The binder covered a surface on a putative sensory transduction regulatory protein from Pseudomonadota that centered on one helix, nonpolar at one end and acidic toward the other. A strand and a neighboring helix lay to one side, and a proline-containing loop leading into another helix lay to the other. The structures and binding effects described here all came from computational prediction, and none was measured.

Target sequence: MDETLQGIRVLFVEDESLVAMLGEDVLSEAGCEVTVAMRLSEALRAAEEIAFDVAILDVNLGNETSYPVAERLARDNTPFIFATGYAAAGLPGAFAAHRCVQKPYDPDQLLAAARAALRG

Starting binder sequence: MIRKSAAGKSPRATFLRFLPGFQALREHIRKHPNGPNAEDNRALLKNMKKFMRQKAEKMKALGYDPKEVAEYEAALN

Here is the predicted structure of the unmutated complex.
């Protein structure tokens, strides 16, 4: 049973330009309103200013991680998923069992992961 | 940088938006087959190609000129 993504507000945190463009367009074609943040500070500000329905968080943002965004979203009860690379070890601490999607994004897998996160 | 989505509406516009990045990435992979990000770059290229093929299929379904679509598909090879 496909759940619609039409009108779903997505925070997409990704610092690599082509990867961000692909993920943004895949989600937008499915009907999402996508806000892209390429740096940790921008992602935190977006999470403060916009009530997102779901977030997709690249773990590594250059010299920073997205864990502070994840902590904020958890406090707000906003669903999110992590995006990890091929060689990803497990996520640390409180996020160890958290939902992940593998980068680089397969378009169909990205949409399926977003739908699954919304179901809870 | 915070930006809201402005993704193109037509499959032609979407395909053409991705094409320069696809071509540049393919050339980069050719020049650096064992570079530090080679595996990630190959995986990204594969996923971009899949997405762009989906746009070409949508063009066919919408009745675009078959010669035009064939040229787009050939650009992915």
């Amino acid at each position: 049973m496909d759940e619609t993504l039409q009108g779903i507000r997505v925070l997409f945190v990704e610092d690599e330009s082509l990867v961000a463009m692909l993920g943004e367009d895949v989600l937008s074609e499915a009907g999402c309103e996508v806000t892209v943040a390429m740096r940790l500070s921008e992602a935190l500000r977006a999470a403060e200013e916009i009530a997102f329905d779901v977030a997709i968080l690249d773990v590594n943002l250059g010299n920073e991680t997205s864990y502070p965004v994840a902590e904020r979203l958890a406090r707000d009860n906003t669903p999110f998923i992590f995006a990890t690379g091929y060689a990803a070890a497990g996520l640390p601490g409180a996020f160890a069992a958290h939902r992940c999607v593998q980068k680089p994004y397969d378009p169909d897998q990205l949409l399926a992961a977003a739908r699954a996160a919304l179901r809870g | 940088m915070i930006r809201k989505s402005a993704a193109g509406k037509s499959p032609r516009a979407t395909f053409l938006r991705f094409l320069p990045g696809f071509q540049a990435l393919r050339e980069h992979i050719r020049k650096h087959p064992n570079g530090p990000n080679a595996e990630d770059n190959r995986a990204l290229l594969k996923n971009m190609k899949k997405f762009m093929r989906q746009k070409a299929e949508k063009m066919k379904a919408l009745g675009y000129d078959p010669k035009e679509v064939a040229e787009y598909e050939a650009a992915l090879n």

The 77-residue binder met this surface with an N-terminal loop and two helices. Each variant was built on and compared with the reference, meaning the best design up to that point, which at first was the starting sequence.

In the variant with tyrosine in place of Ile2, the predicted interaction with the target was strengthened. Isoleucine, in the binder's N-terminal loop, had rested against target Ala46 alone. Tyrosine kept that contact, extended to target Thr35, Ala37, Arg45 and Ile50, and hydrogen-bonded to Glu49. The larger ring probably covered more of the space between the target's strand and helix, while its hydroxyl suited the acidic rim. Elsewhere, binder Ser5 gained a hydrogen bond to target Glu24, and binder Asn47 and Phe51 reached target Asp106 and Glu29, respectively. This variant became the reference.

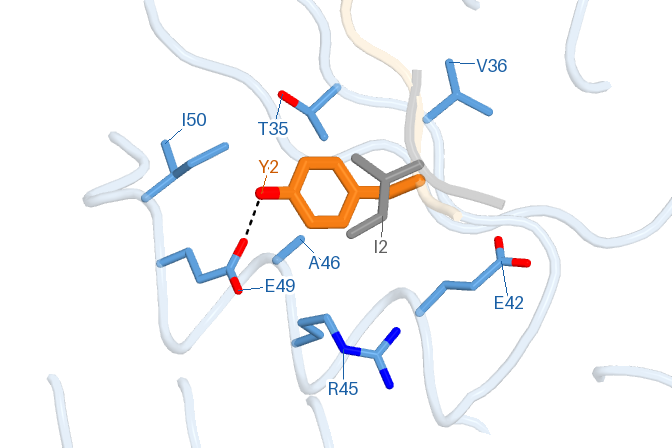
Tyrosine (orange) in place of binder Ile2 (gray), with target residues including Thr35, Arg45, Ala46, Glu49 and Ile50 in blue. Only one of the repeated predictions is pictured each time, with dashes for its possible hydrogen bonds; the text goes by what most predictions agree on, which may be fewer bonds.

Binding was evaluated for phenylalanine in place of Leu25, which was predicted to hurt it. This position in the binder's first helix touched target Leu18 with either side chain, so the ring brought no new partner, and binder Phe51 lost its contact with target Glu29. The bulkier, more rigid group may have shifted how the helices sat on the target. Leu25 was retained.

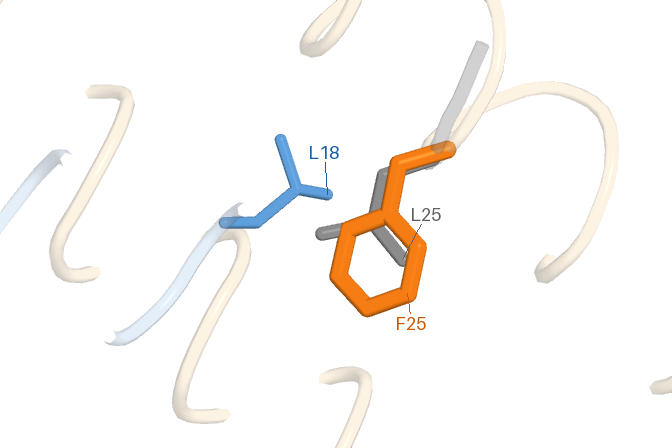
Phenylalanine in place of binder Leu25, beside target Leu18.

The variant with tyrosine in place of Asp40 was assessed, and the computed verdict was beneficial. Aspartate, in the binder's second helix, had only grazed target Pro104. Tyrosine lay against target Lys103 and Pro104 and hydrogen-bonded to Glu16. Aromatic rings generally sit well on proline and on the aliphatic part of lysine, although this comparison could not separate the value of the new contacts from that of removing aspartate. Tyr40 was carried forward.

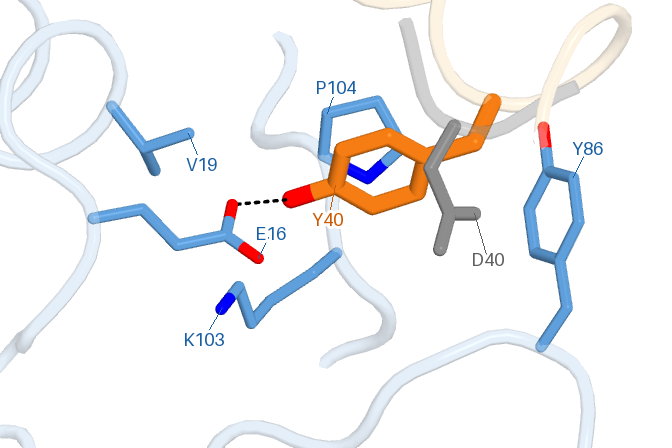
Tyrosine in place of binder Asp40, with target Glu16, Val19, Tyr86, Lys103 and Pro104.

With glutamine in place of Met48, the binder's modelled hold on the target was much weaker. Methionine, in the second helix, had made nonpolar contact with target Leu18, whereas glutamine formed a hydrogen bond to that residue's backbone. Binder Asn47 also lost contact with target Pro107, while binder Lys55 gained a salt bridge to target Asp25. The likely cost was burying a polar amide against the nonpolar end of the target helix, where the hydrogen bond would poorly repay the loss of surrounding water. The reference kept Met48.

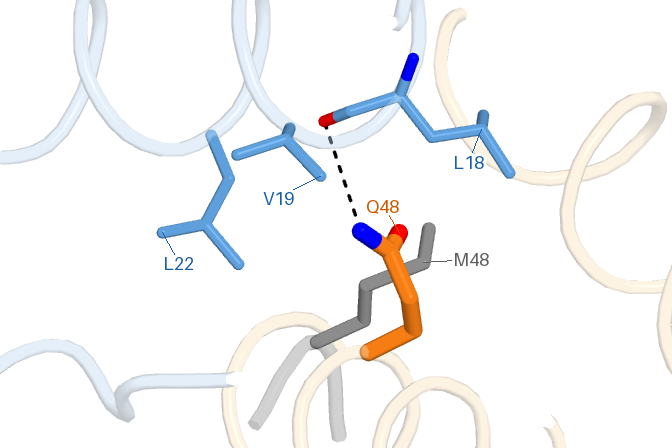
Glutamine in place of binder Met48, with target Leu18, Val19 and Leu22.

Checked in silico, histidine in place of Arg17 looked like a downgrade. From the first helix, arginine had both leaned on target Met21 and formed a salt bridge with target Asp25. Histidine kept only the methionine contact. Being shorter and mostly uncharged at neutral pH, it was presumably a poorer partner for this acidic stretch, and Arg17 stayed.

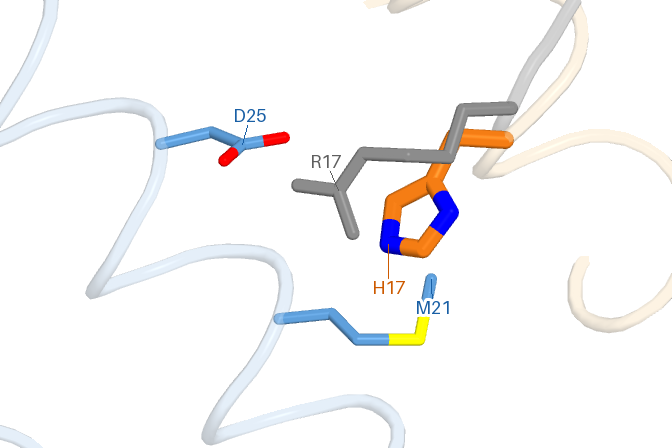
Histidine in place of binder Arg17, with target Met21 and Asp25.

In the variant with glutamate in place of Tyr40, the predicted interaction was preserved. Glutamate made no lasting contact with the target, giving up tyrosine's interactions with Glu16, Lys103 and Pro104, and binder Lys50 lost its salt bridge to target Asp106. The contacts did not explain this tolerance, which suggested that the earlier gain had not depended on the ring. Tyr40 remained in the reference.

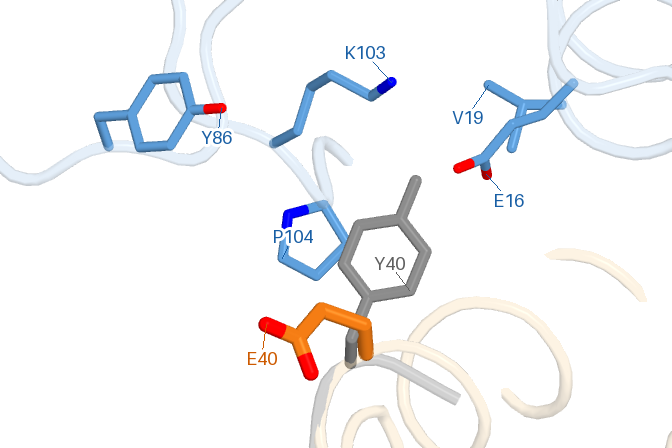
Glutamate in place of binder Tyr40, near target Glu16, Lys103 and Pro104.

Glutamine in place of Lys31 neither helped nor hurt computed binding. Neither side chain at this first-helix position engaged the target consistently, so removing the charge apparently left the interface undisturbed. The mutation was not adopted.

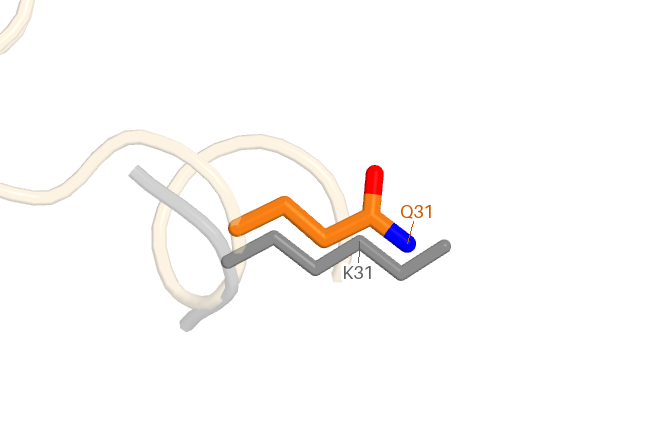
Glutamine in place of binder Lys31, with no target residue near enough to be shown.

For tyrosine in place of Lys50, the predicted verdict was inconsequential. Lysine, in the second helix, had formed salt bridges with target Asp106 and Asp108, and tyrosine found no stable partner. Salt bridges open to water often contribute little net energy, which may be why these could be spared. The reference was left as it was.

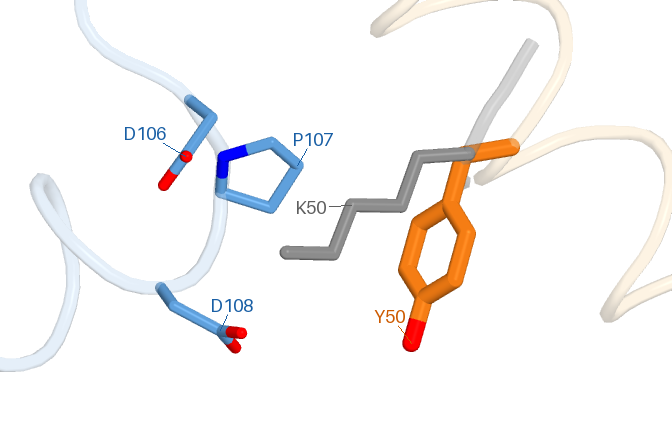
Tyrosine in place of binder Lys50, with target Asp106, Pro107 and Asp108.

With arginine in place of Ser5, the binder's predicted hold was weaker. Serine, in the N-terminal loop, had nestled against target Glu24 and Val34 and hydrogen-bonded to Glu24 and Ser28, while its backbone paired with that of Val34. Arginine kept the backbone pairing and the Ser28 bond and added a salt bridge to target Asp25, but lost the Glu24 hydrogen bond and the close fit against Val34. A small side chain seemed to matter more here than a complementary charge, and Ser5 was kept.

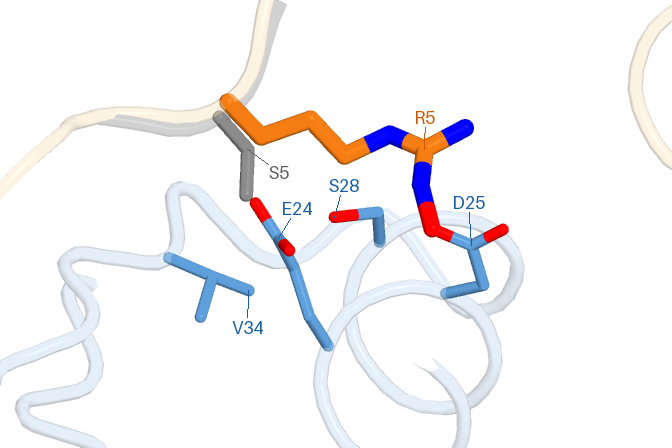
Arginine in place of binder Ser5, with target Glu24, Asp25, Ser28 and Val34.

Valine in place of Tyr40 looked like a wash in silico. The short, branched side chain kept none of tyrosine's contacts with target Glu16, Lys103 and Pro104. Binder Met1 picked up target Arg45, and the salt bridge from binder Lys50 to target Asp106 disappeared. As with glutamate, the ring's contacts appeared dispensable, but valine offered no advantage and was not carried forward.

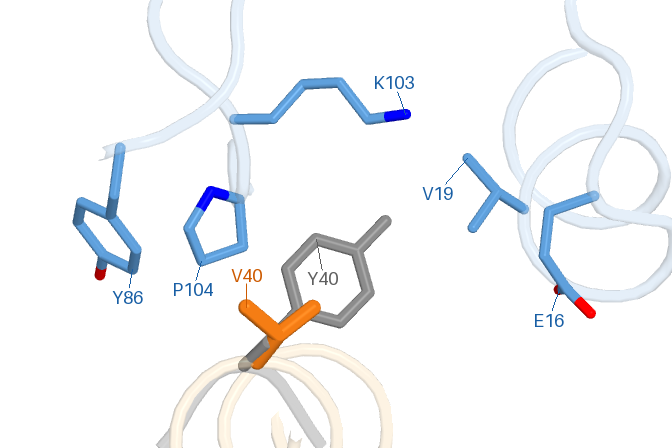
Valine in place of binder Tyr40, near target Glu16, Lys103 and Pro104.

In the variant with phenylalanine in place of Ser5, the modelled interaction was weakened. The ring touched target Glu24 and Val36, and the backbone bond to Val34 survived, but serine's hydrogen bonds to Glu24 and Ser28 were gone. Nearby, binder Arg3 lost both its salt bridge to target Glu24 and its contact with Val36. Together with the arginine variant, this suggested that bulk at position 5, charged or nonpolar, disturbed the seating of the loop. Ser5 again stayed.

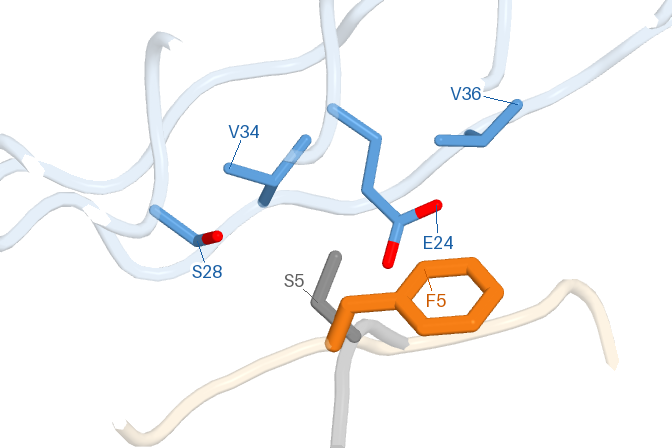
Phenylalanine in place of binder Ser5, with target Glu24, Ser28, Val34 and Val36.

Binding was evaluated for leucine in place of Lys55, which was predicted to help it greatly. Lysine, in the second helix, had lain along target Glu29 and formed a salt bridge with it. Leucine kept the contact without the charge pairing. New interactions appeared elsewhere: binder Lys9 formed a salt bridge with target Asp25, binder Thr14 met the same aspartate, and binder Met1 reached target Arg45. Leucine favors helices and may have steadied the binder in a better-fitting arrangement, since the local contact alone did not account for so large a gain. This variant became the reference.

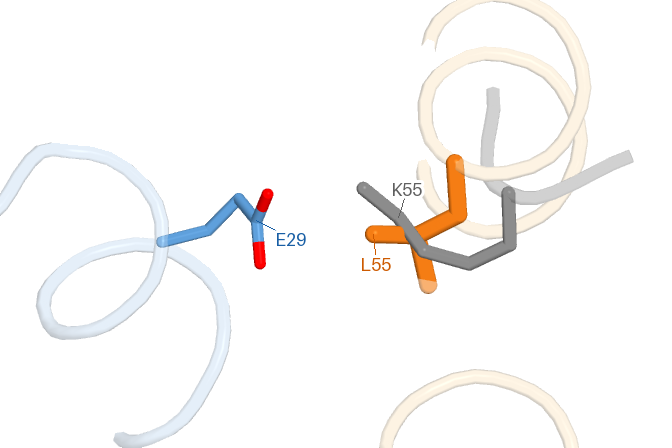
Leucine in place of binder Lys55, beside target Glu29.

The variant with leucine in place of Phe18 received a computed verdict of beneficial. Phenylalanine, in the binder's first helix, had contacted target Met21, Leu22 and Asp25, whereas leucine reached only Met21 and Asp25. Binder Phe51 gained contact with target Pro107, and binder Tyr40 lost its hydrogen bond to target Glu16. One possible reading was that the smaller nonpolar side chain relieved crowding over the target helix and let Phe51 settle. The mutation was carried into the reference.

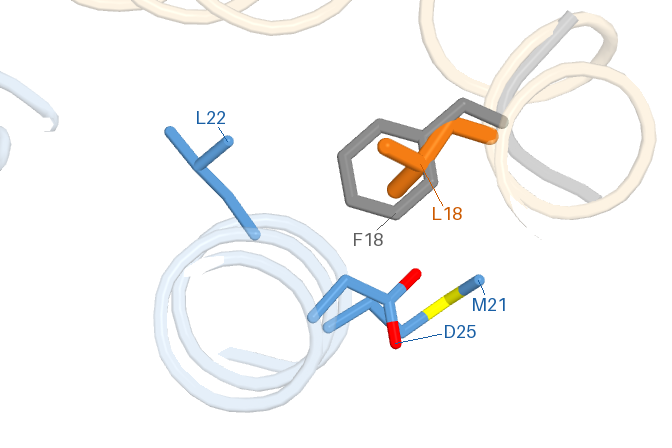
Leucine in place of binder Phe18, with target Met21, Leu22 and Asp25.

With lysine in place of Met1, the binder's predicted hold was essentially unchanged. Methionine had made a backbone hydrogen bond to target Glu42 and rested on target Arg45, while lysine only brushed Glu42. Chain ends are often mobile, so those contacts may have been worth little. Met1 was retained.

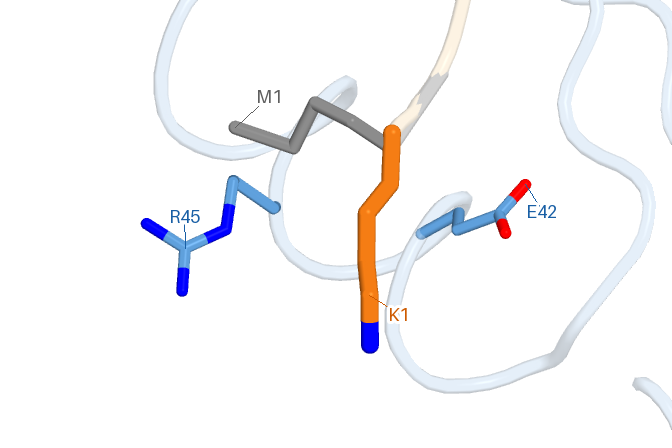
Lysine in place of binder Met1, with target Glu42 and Arg45.

Checked computationally, leucine in place of Ala6 came out about even. Both residues at this loop position made only glancing contact with target Ser28, so the added bulk apparently found nothing to cover. Binder Lys58 lost its contact with target Glu29 without evident cost. The reference kept Ala6.

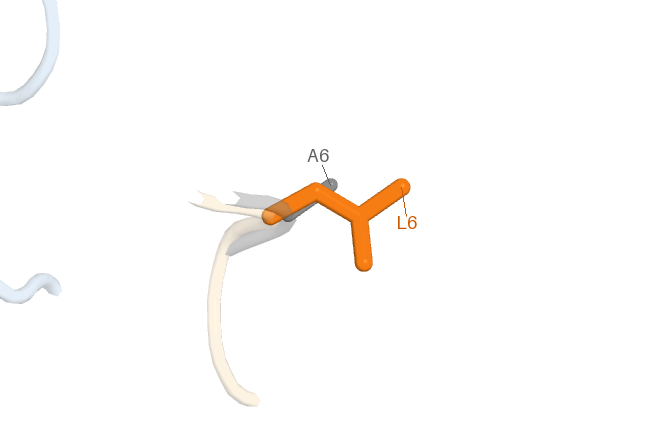
Leucine in place of binder Ala6, with no target residue near enough to be shown.

In the variant with tyrosine in place of Leu44, the predicted interaction was weakened. From the second helix, leucine had spanned target Leu18, Val19 and Pro104. Tyrosine kept Val19 and Pro104 but exchanged target Leu18 for Leu22. A long, flat ring with a polar tip probably fitted this nonpolar patch less well than a compact aliphatic group. Leu44 stayed.

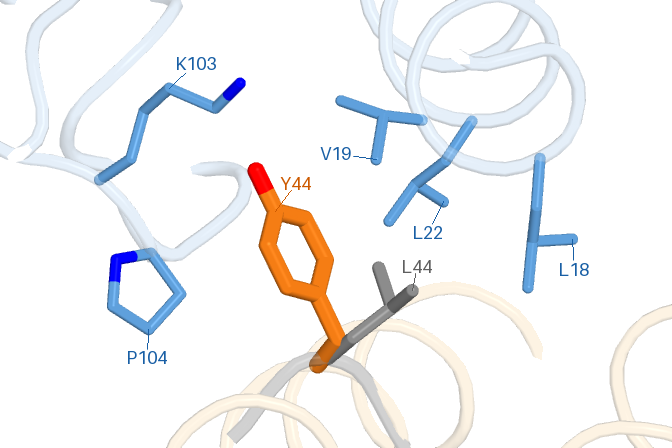
Tyrosine in place of binder Leu44, with target Leu18, Val19, Leu22, Lys103 and Pro104.

Phenylalanine in place of Tyr40 neither helped nor hurt modelled binding. In this reference, tyrosine lay against target Val19, Lys103 and Pro104 and no longer bonded to Glu16. Phenylalanine made the same contacts, consistent with the hydroxyl contributing little. Tyr40 was kept.

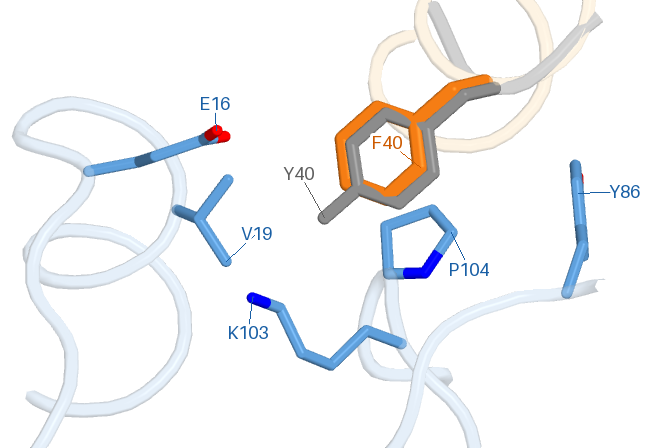
Phenylalanine in place of binder Tyr40, near target Val19, Lys103 and Pro104.

For isoleucine in place of Lys4, the computed verdict was inconsequential. Lysine, in the N-terminal loop, had skimmed target Val34, Thr35 and Ile50, and isoleucine settled against Thr35. That contact was presumably too modest to matter, and the mutation was not adopted.

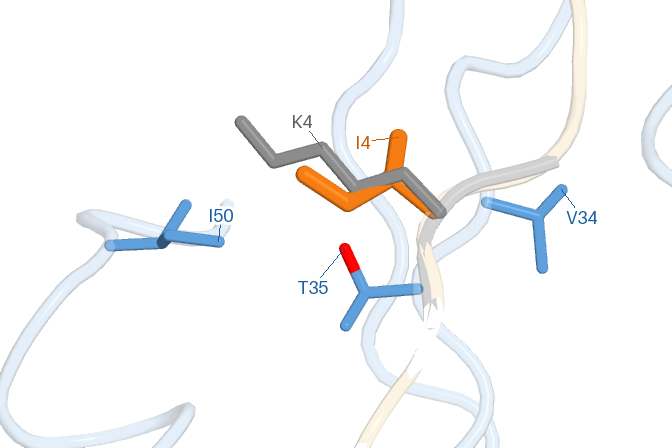
Isoleucine in place of binder Lys4, with target Val34, Thr35 and Ile50.

The best design overall carried tyrosine in place of both Ile2 and Asp40, and leucine in place of both Phe18 and Lys55. It was predicted to bind far better than the starting design, and its interface was modelled with confidence.

Final binder sequence: MYRKSAAGKSPRATFLRLLPGFQALREHIRKHPNGPNAEYNRALLKNMKKFMRQLAEKMKALGYDPKEVAEYEAALN

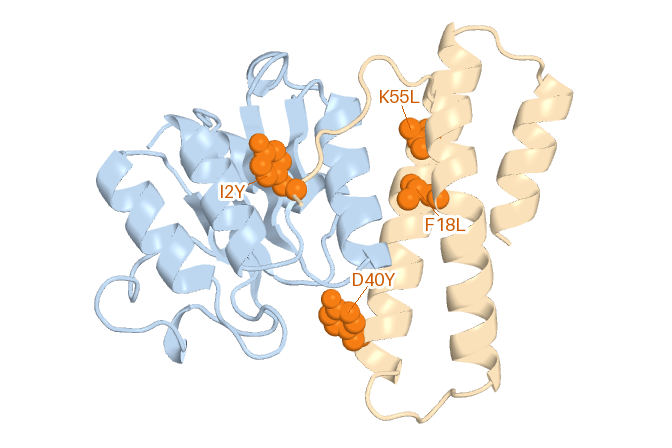
The final complex, with the target in pale blue, the binder in pale orange and the side chains that differ from the start as orange spheres.

Taken together, the predictions favored nonpolar side chains of moderate size over target Leu18, Val19, Met21 and Leu22: leucine at binder positions 18, 25 and 44, and methionine at 48. Aromatic residues fared worse at those leucine positions, and a polar amide at 48 fared much worse. Binder Phe51 and Asn47 linked this core to the target's Pro104 to Pro107 segment, although neither was varied. Along the acidic part of the target helix, the predictions preferred arginine to histidine at binder position 17, where it paired with target Asp25, yet strongly preferred leucine to lysine at 55, so a nearby carboxylate did not always call for a positive charge.

In the binder's N-terminal loop, the predictions favored tyrosine at position 2, between the target's strand and helix, and a small hydrogen-bonding serine at 5, where bulky replacements were best avoided. Binder position 40 did better with tyrosine than with aspartate but accepted glutamate, valine and phenylalanine about equally, while positions 1, 4, 6, 31 and 50 tolerated the substitution tried at each with little predicted effect.